Mutating a minibinder against a tail assembly chaperone

The target was a tail assembly chaperone, with the sequence: MTNILKQFDTVGASNQGAWLHLQLPDNGGPAYLDEAQKKPLRLKIKGPDSDEWTAFQRKAAKKNQDELEEDDNASVDADLFARMTLDTENIPDESGEGTRGKSYDELYQLYLDYKDIRIQALRFVLKRSNFTQPQQSG

The starting minibinder was: MEKEKNEELIELVYQLIFYLRFLFRYGDDFIEDFKEFVKDSYEDYKDDEEMKKLIKALEEFVKDYKDGDNNEEDKEEILKLLEKALKELEKKQ

This is the structural model for those sequences.
């Protein structure tokens, strides 16, 4: 019997994270490394009830207007999403010859360098339905 | 009950500030996500006169918003409106 109360454990679902399949910026289609579409570009990202997101939200709410200056925002967002990203799949490294791991430094640089990826991560985290624990089938 | 509704409204205003900050940060790449959030908030809170006024102000702000437009005074005004609403709700705690 499936315990329906698991659907209300939004903190657990957020901390487990969910896979974001990255979309190509020009057409919104899902991104793959290969033409056969066997290697999707994916990021496993924590949800909006995670500790990292909650702390960021509280800090953001306390900033005055001068502190909301745009110049440091890419590094702030990159730090946030690097801390929230639990895993990667088929994300190219800087050379394009290999793939990135899930270390903070590799993820920070990914999010810092690619505004579109930051925006996709942001959209993904903001949609709570991405982070519900599935009801077990009996 | 009024206390739990007040806490819900405080959370809504935090979310509105958060979405607005991302609109300022990402502009045209986020504007449709912002409009959708405001629309959903309006439907959820249309029976609350103070929240309805706040949400309608956001709808009017975003209607003419353009990335790169020099509307810094308008940005400051809408942020101050949200911050004022937050402070008033927190006083009721």
């Amino acid at each position: 019997m499936t315990n329906i109360l698991k659907q209300f454990d939004t903190v657990g679902a957020s901390n487990q994270g969910a896979w974001l399949h990255l979309q190509l910026p020009d057409n919104g289609g899902p991104a793959y490394l290969d033409e056969a579409q066997k290697k999707p570009l994916r990021l496993k990202i924590k949800g909006p009830d995670s500790d990292e997101w909650t702390a960021f939200q509280r800090k953001a709410a306390k900033k005055n207007q001068d502190e909301l200056e745009e110049d440091d925002n890419a590094s702030v967002d990159a730090d946030l999403f690097a801390r929230m990203t639990l895993d990667t799949e088929n994300i190219p490294d800087e050379s394009g010859e290999g793939t990135r791991g899930k270390s903070y430094d590799e993820l920070y640089q990914l999010y810092l360098d690619y505004k579109d990826i930051r925006i996709q991560a942001l959209r993904f985290v903001l949609k709570r339905s991405n982070f519900t624990q599935p009801q077990q089938s009996g | 009950m009024e206390k739990e509704k007040n806490e819900e409204l405080i959370e809504l205003v935090y979310q509105l500030i958060f979405y607005l900050r991302f609109l300022f940060r990402y502009g045209d790449d986020f504007i449709e996500d912002f409009k959708e959030f405001v629309k959903d908030s309006y439907e959820d809170y249309k029976d609350d006169e103070e929240m309805k006024k706040l949400i309608k102000a956001l709808e009017e702000f975003v209607k003419d918003y353009k990335d790169g437009d020099n509307n810094e005074e308008d940005k400051e005004e809408i942020l101050k409106l949200l911050e004022k609403a937050l402070k008033e709700l927190e006083k009721k705690q």

Every structure and every verdict on binding here came from computation, not from experiment.

The first round combined Y19R and D33R in the binder, and the pair was expected to hurt. Tyr19, on helix 1, had rested against the target's Leu126, while Asp33, on helix 2, had formed a salt bridge with the target's Arg123. The variant could not be placed reliably, so its contacts were unknown. Setting one arginine beside a leucine and another opposite a positive charge was plausibly unfavorable, but neither mutation could be blamed alone. The starting design remained the parent, the best design so far and the basis for the next round.

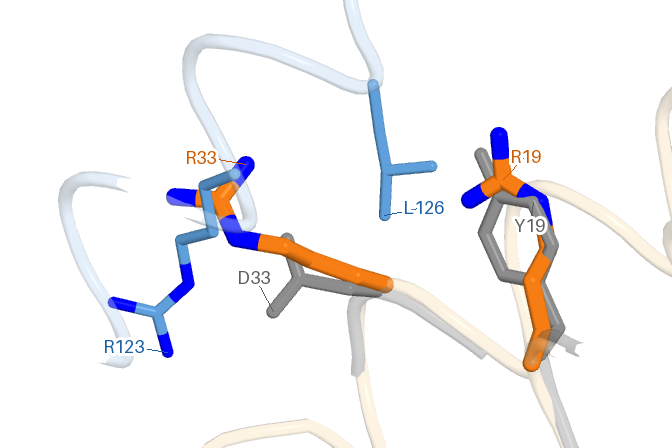
Y19R and D33R overlaid on the parent's pose near the target's Arg123 and Leu126, with old side chains gray, new ones orange and target residues blue. Each close-up shows one of several predicted models, with close polar atoms joined by dashes; only those that persist from model to model count as bonds in the text.

Y14E, on helix 1, was expected to help in round two. The tyrosine had touched only the target's Ala61, whereas the glutamate lay against both Ala61 and Arg58. On helix 4, the binder's Glu90 also gained a salt bridge to the target's Lys62. An acidic side chain probably suited this basic stretch of the target, and the variant became the parent.

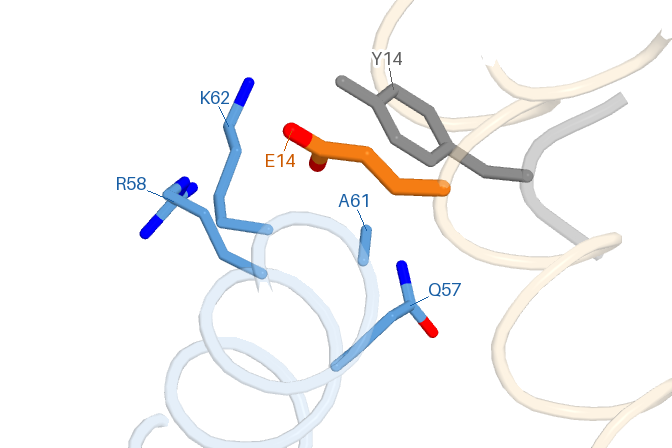
Y14E beside the target's Gln57, Arg58, Ala61 and Lys62.

Round three paired L12N with Y19R, both on helix 1, a combination expected to hurt. Position 12 made no lasting contact with the target before or after. In this parent Tyr19 lay against the target's Trp53 and Leu126, but arginine only grazed Leu126. The binder's Glu14 also lost its contact with the target's Arg58, and Tyr26 its hydrogen bond to the target's Arg118. Lost aromatic packing was a likely cause, though L12N may have contributed.

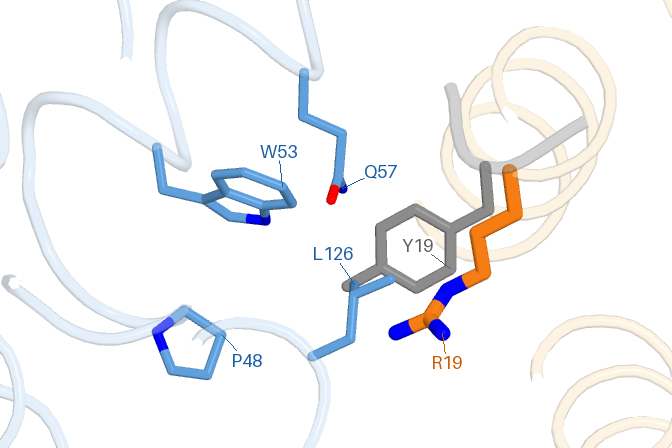
Y19R near the target's Pro48, Trp53, Gln57 and Leu126.

In round four, F22R on helix 1 was expected to hurt. Phe22 had contacted the target's Trp53, Asp77 and Leu122. Arginine kept Leu122 and formed a salt bridge with Asp77, but gave up Trp53. Elsewhere the binder's Glu11 gained a salt bridge to the target's Arg58, and Phe18 exchanged the target's Ala60 for Leu80, while the binder's Tyr19 and Arg25 stopped packing against Trp53 and Asp77, respectively. The new charge pairs apparently did not repay the disturbance to the aromatic cluster.

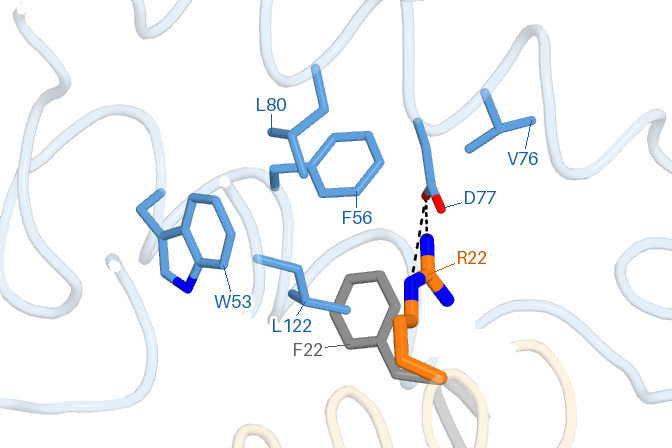
F22R among the target's Trp53, Phe56, Asp77, Leu80 and Leu122.

Round five tried Y19M alone, and it was expected to hurt. Methionine preserved the contact with the target's Leu126 but not the one with Trp53. Hydrophobic character alone therefore seemed insufficient at a position where a broad ring could span both residues.

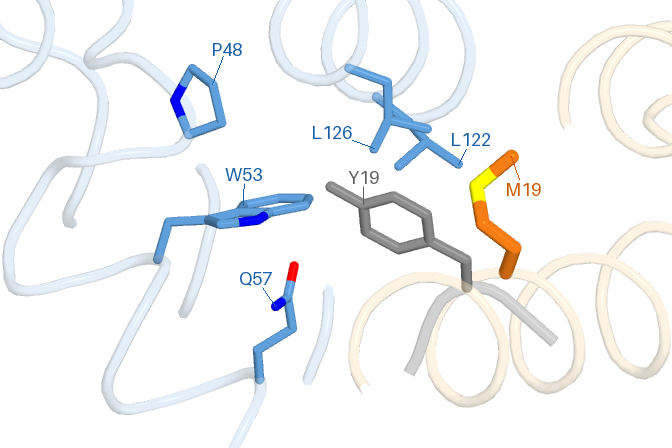
Y19M with the target's Trp53, Leu122 and Leu126.

Q15Y, the helix 1 mutation of round six, was expected to hurt. Glutamine and tyrosine both lay against the target's Gln57, so the larger side chain found no new partner. Meanwhile the binder's Tyr19, one helical turn away, lost the target's Trp53, which suggested that the added ring had unsettled its neighbor.

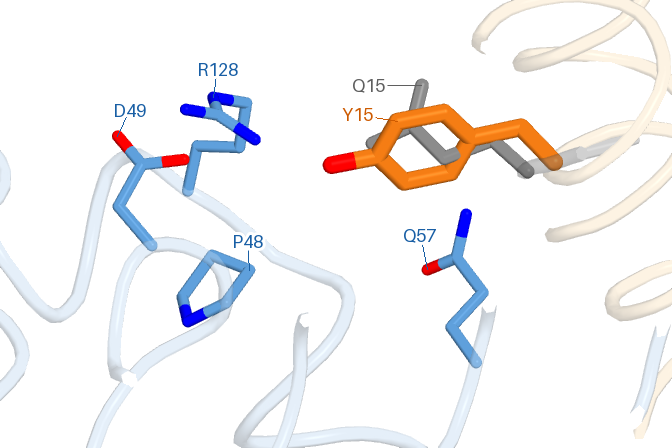
Q15Y near the target's Pro48, Asp49, Gln57 and Arg128.

Round seven made E14D, which was expected to hurt badly. Glu14 had contacted the target's Arg58 and Ala61, but with aspartate no dependable arrangement of the complex emerged. Aspartate keeps the charge and is one methylene shorter, so reach may have mattered, as may its poorer fit in a helix.

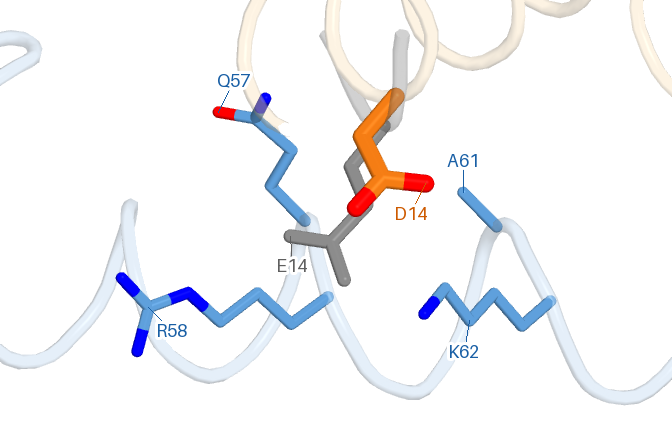
E14D beside the target's Gln57, Arg58, Ala61 and Lys62.

F22Y followed in round eight and was expected to hurt greatly. The parent's phenylalanine sat among the target's Trp53, Asp77 and Leu122, whereas the variant's position on the target was uncertain. Tyrosine adds only a hydroxyl, and one reading was that this site lacked the room or a suitably placed partner for it.

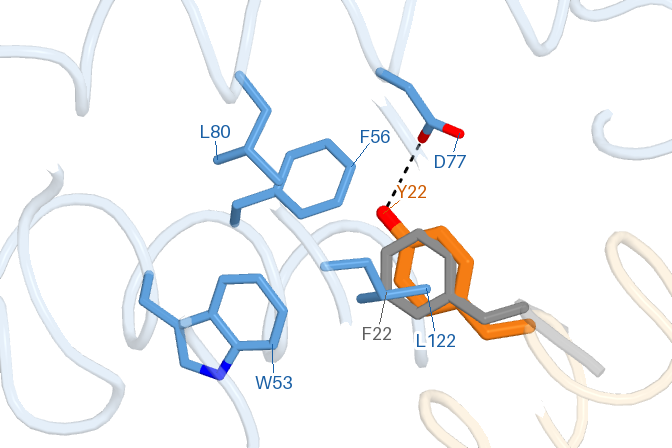
F22Y among the target's Trp53, Phe56, Asp77, Leu80 and Leu122.

In round nine, Y26W on helix 1 was expected to hurt severely. Tyr26 had made hydrogen bonds to the target's Asp77 and Arg118 while lying against Lys115, Ile119 and Leu122. No trustworthy contacts could be read for the variant. Tryptophan is bulkier and has no hydroxyl, so it probably could not reproduce that mixture of polar and nonpolar fit.

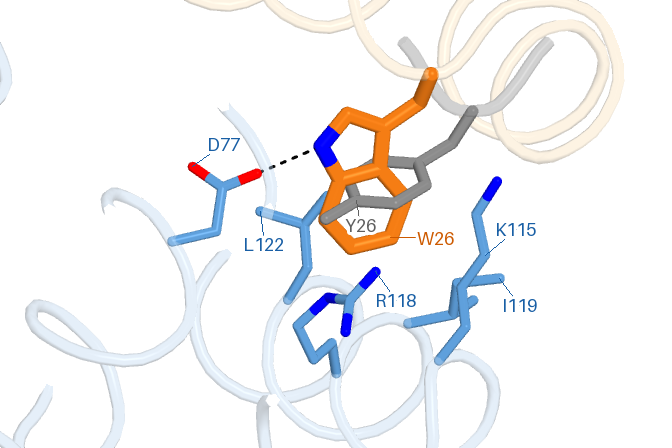
Y26W with the target's Asp77, Lys115, Arg118, Ile119 and Leu122.

Round ten brought E14Q and Q15S together, and they were expected to hurt a great deal. In the parent, Glu14 met the target's Arg58 and Ala61, and Gln15 met its Gln57. The variant had no well-defined placement. Removing the charge at one position or shortening the side chain at the other could have been responsible, and the round did not separate them.

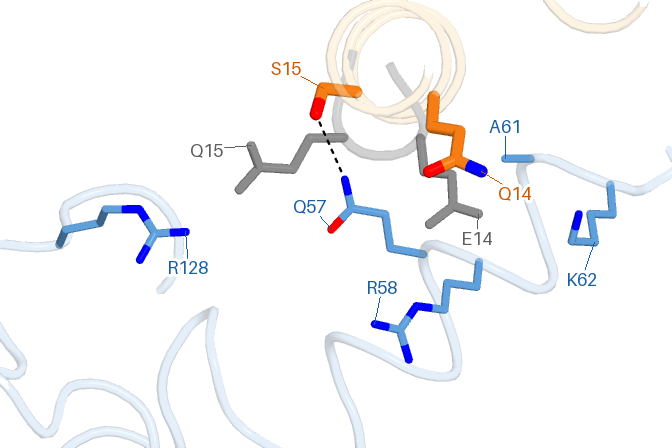
E14Q and Q15S near the target's Gln57, Arg58, Ala61, Lys62 and Arg128.

E14D and E90M, combined in round eleven, were expected to hurt. Aspartate lost the target's Arg58 and only brushed Gln57 and Ala61, while methionine gave up the salt bridge to the target's Lys62 and found no steady replacement. The binder's Gln15 and Ile17 also came away from Gln57 and Ala61, respectively. This fitted the idea that aspartate was too short, although the contacts did not explain why the pair fared less badly than E14D alone.

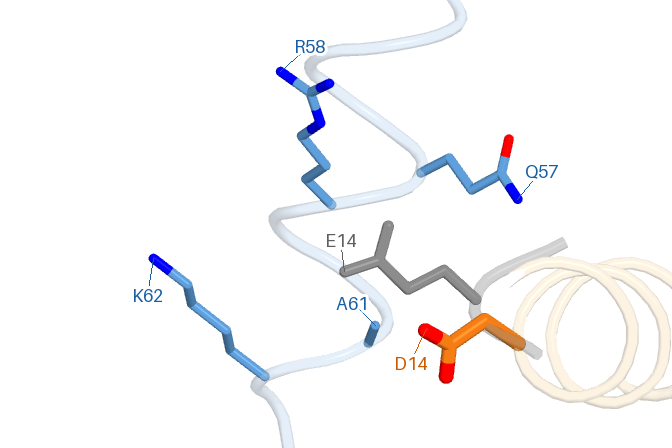
E14D with the target's Gln57, Arg58, Ala61 and Lys62.

Round twelve placed F30W on helix 2, where it was expected to hurt. Tryptophan kept the phenylalanine's contacts with the target's Leu122 and Leu126 and added Arg123, but the binder's Tyr19 lost the target's Trp53. As with Q15Y, extra bulk seemed to come at the expense of packing nearby.

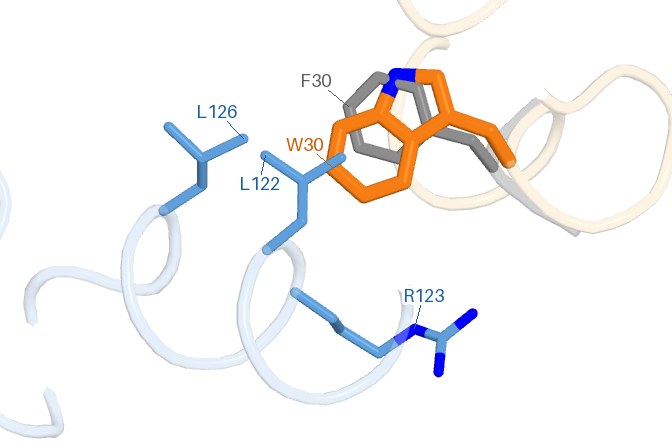
F30W beside the target's Leu122, Arg123 and Leu126.

The mutations of round thirteen, F18W and Y19D on helix 1, were expected to hurt heavily. Phe18 had nestled among the target's Trp53, Phe56, Gln57 and Ala60, and Tyr19 had covered its Trp53 and Leu126. The modelled complex was too uncertain to supply new contacts. Crowding at position 18 and a charge on nonpolar surface at position 19 were both plausible causes.

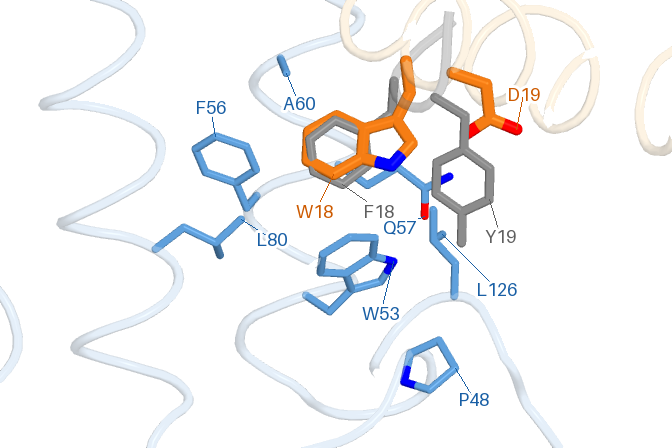
F18W and Y19D among the target's Trp53, Phe56, Gln57, Ala60 and Leu126.

In round fourteen, R21Q on helix 1 was expected to help greatly. Arginine had touched only the target's Leu68. Glutamine kept that contact, settled against the target's Ala60 and made a hydrogen bond to its backbone. The shorter, neutral amide apparently fitted this spot more closely, and removing a positive charge near a lysine-rich part of the target may also have counted. The new parent carried Y14E and R21Q.

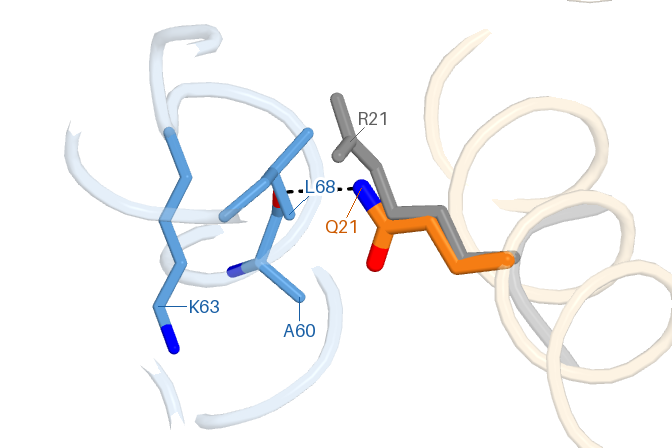
R21Q near the target's Ala60, Lys63 and Leu68.

Round fifteen tested E7Q, which was expected to make little difference. At this position early in helix 1, neither side chain held a steady contact with the target, which probably explained the indifference to charge. The mutation was not kept.

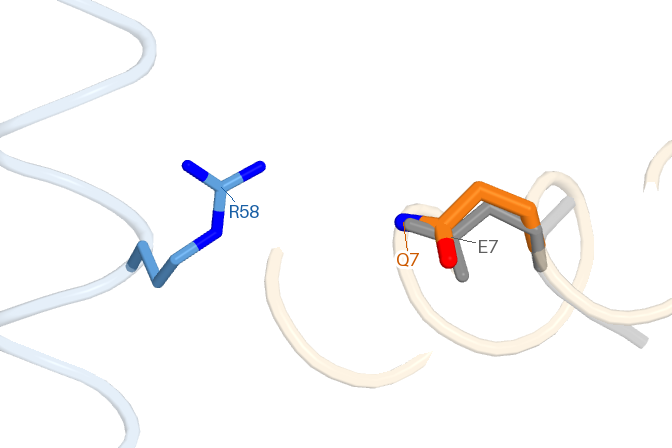
E7Q with the target's Arg58.

Round sixteen introduced E76K and E83Q on helix 4, and together they were expected to help. Glu76 had only skimmed the target's Gln65, whereas lysine lay against it and formed a salt bridge with the target's Glu69. Glu83 had made marginal contact with the target's Lys63, whereas glutamine made a hydrogen bond to its backbone. Each mutation added a plausible interaction, so neither could take sole credit, and both passed into the parent.

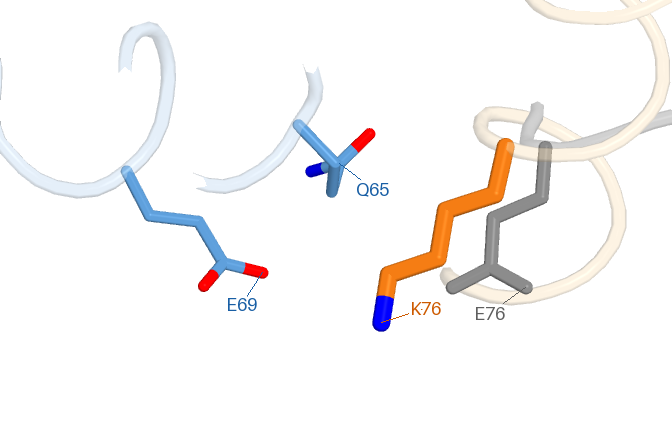
E76K beside the target's Gln65 and Glu69.

K92M, in round seventeen, was expected to leave binding about the same. Position 92, near the end of helix 4, had no persistent target contact as either lysine or methionine. The parent was retained.

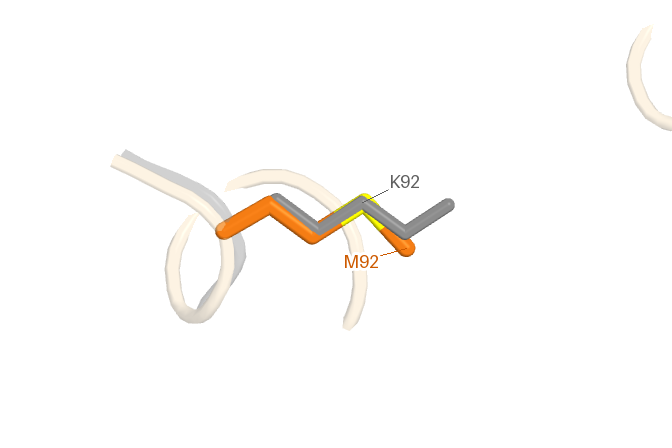
K92M on the binder, with no target residue close enough to be drawn.

In round eighteen, Y26I was expected to hurt sharply. Isoleucine still touched the target's Ile119 and Leu122, but lost the hydrogen bonds to Asp77 and Arg118 and the packing against Asp77 and Lys115. The binder's Asp29 also left Ile119. A new contact from the binder's Leu79 to the target's Gln65 did not compensate, nor did the separation of the binder's Glu11 from the target's like-charged Asp49. Taken with Y26W, this suggested that the site needed both the ring and the hydroxyl of tyrosine.

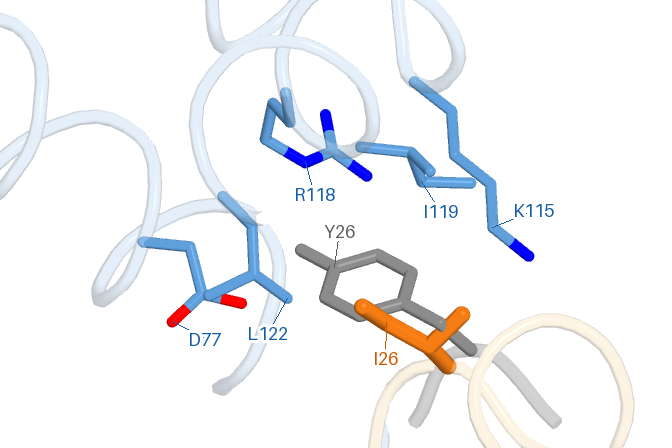
Y26I with the target's Asp77, Lys115, Arg118, Ile119 and Leu122.

Round nineteen made D29M in the loop after helix 1, and it was expected to hurt. Both residues touched the target's Ile119 and made a backbone hydrogen bond to its Arg123, and the binder's Glu11 no longer sat close to the target's Asp49. These contacts did not explain the result, and the mutation was dropped.

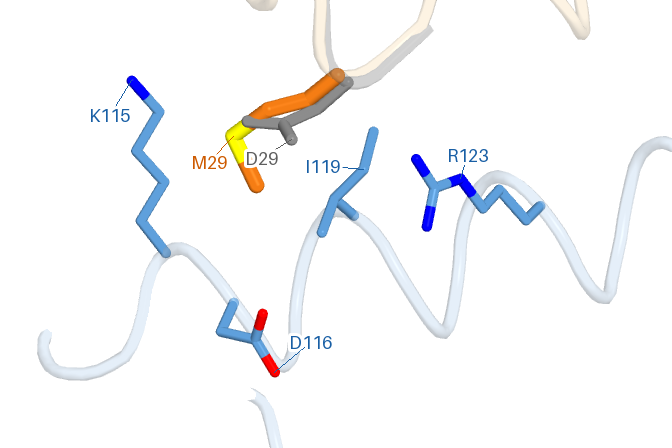
D29M near the target's Lys115, Asp116, Ile119 and Arg123.

The best design overall was the parent from round sixteen, carrying Y14E, R21Q, E76K and E83Q. It was predicted to be far better than the start, and its interface was modelled with confidence. Its sequence was: MEKEKNEELIELVEQLIFYLQFLFRYGDDFIEDFKEFVKDSYEDYKDDEEMKKLIKALEEFVKDYKDGDNNEEDKKEILKLLQKALKELEKKQ

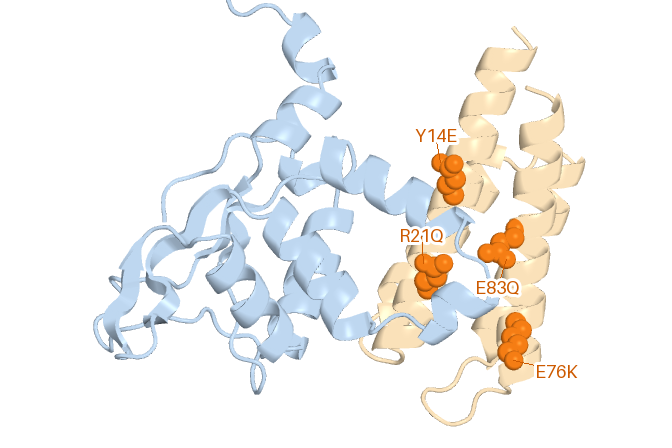
The whole final complex, with the target pale blue, the binder pale orange and the side chains that differ from the start shown as orange spheres.

The predictions favored a binder that covered the target's nonpolar surface at Trp53, Phe56, Leu122 and Leu126 with aromatic rings of particular sizes: Phe18, Tyr19 and Phe22 on helix 1, and Phe30 on helix 2. Beside them, the binder's Tyr26 combined packing with hydrogen bonds to the target's Asp77 and Arg118. Every variant that altered one of these five residues was expected to hurt, although Phe18 was never changed alone.

Around that core, the predictions favored polar side chains matched in length and charge. These were glutamate at binder position 14, which in the final model formed a salt bridge with the target's Arg58, and glutamine at 21, which reached the backbone of the target's Ala60. Lysine at 76 and glutamine at 83 were favored as a pair, facing the target's Glu69 and the backbone of its Lys63. The binder's Arg25, Asp33 and Glu90 supplied salt bridges to the target's Asp77, Arg123 and Lys62, respectively, though none was tested in isolation. Gln15 and Asp29 were preferred to the replacements tried, while the mutations at positions 7 and 92 mattered little. The changes to avoid, by these predictions, were putting charge or extra bulk into the aromatic core, adding a hydroxyl at position 22, replacing the tyrosine at 19 or 26, and shortening the glutamate at 14.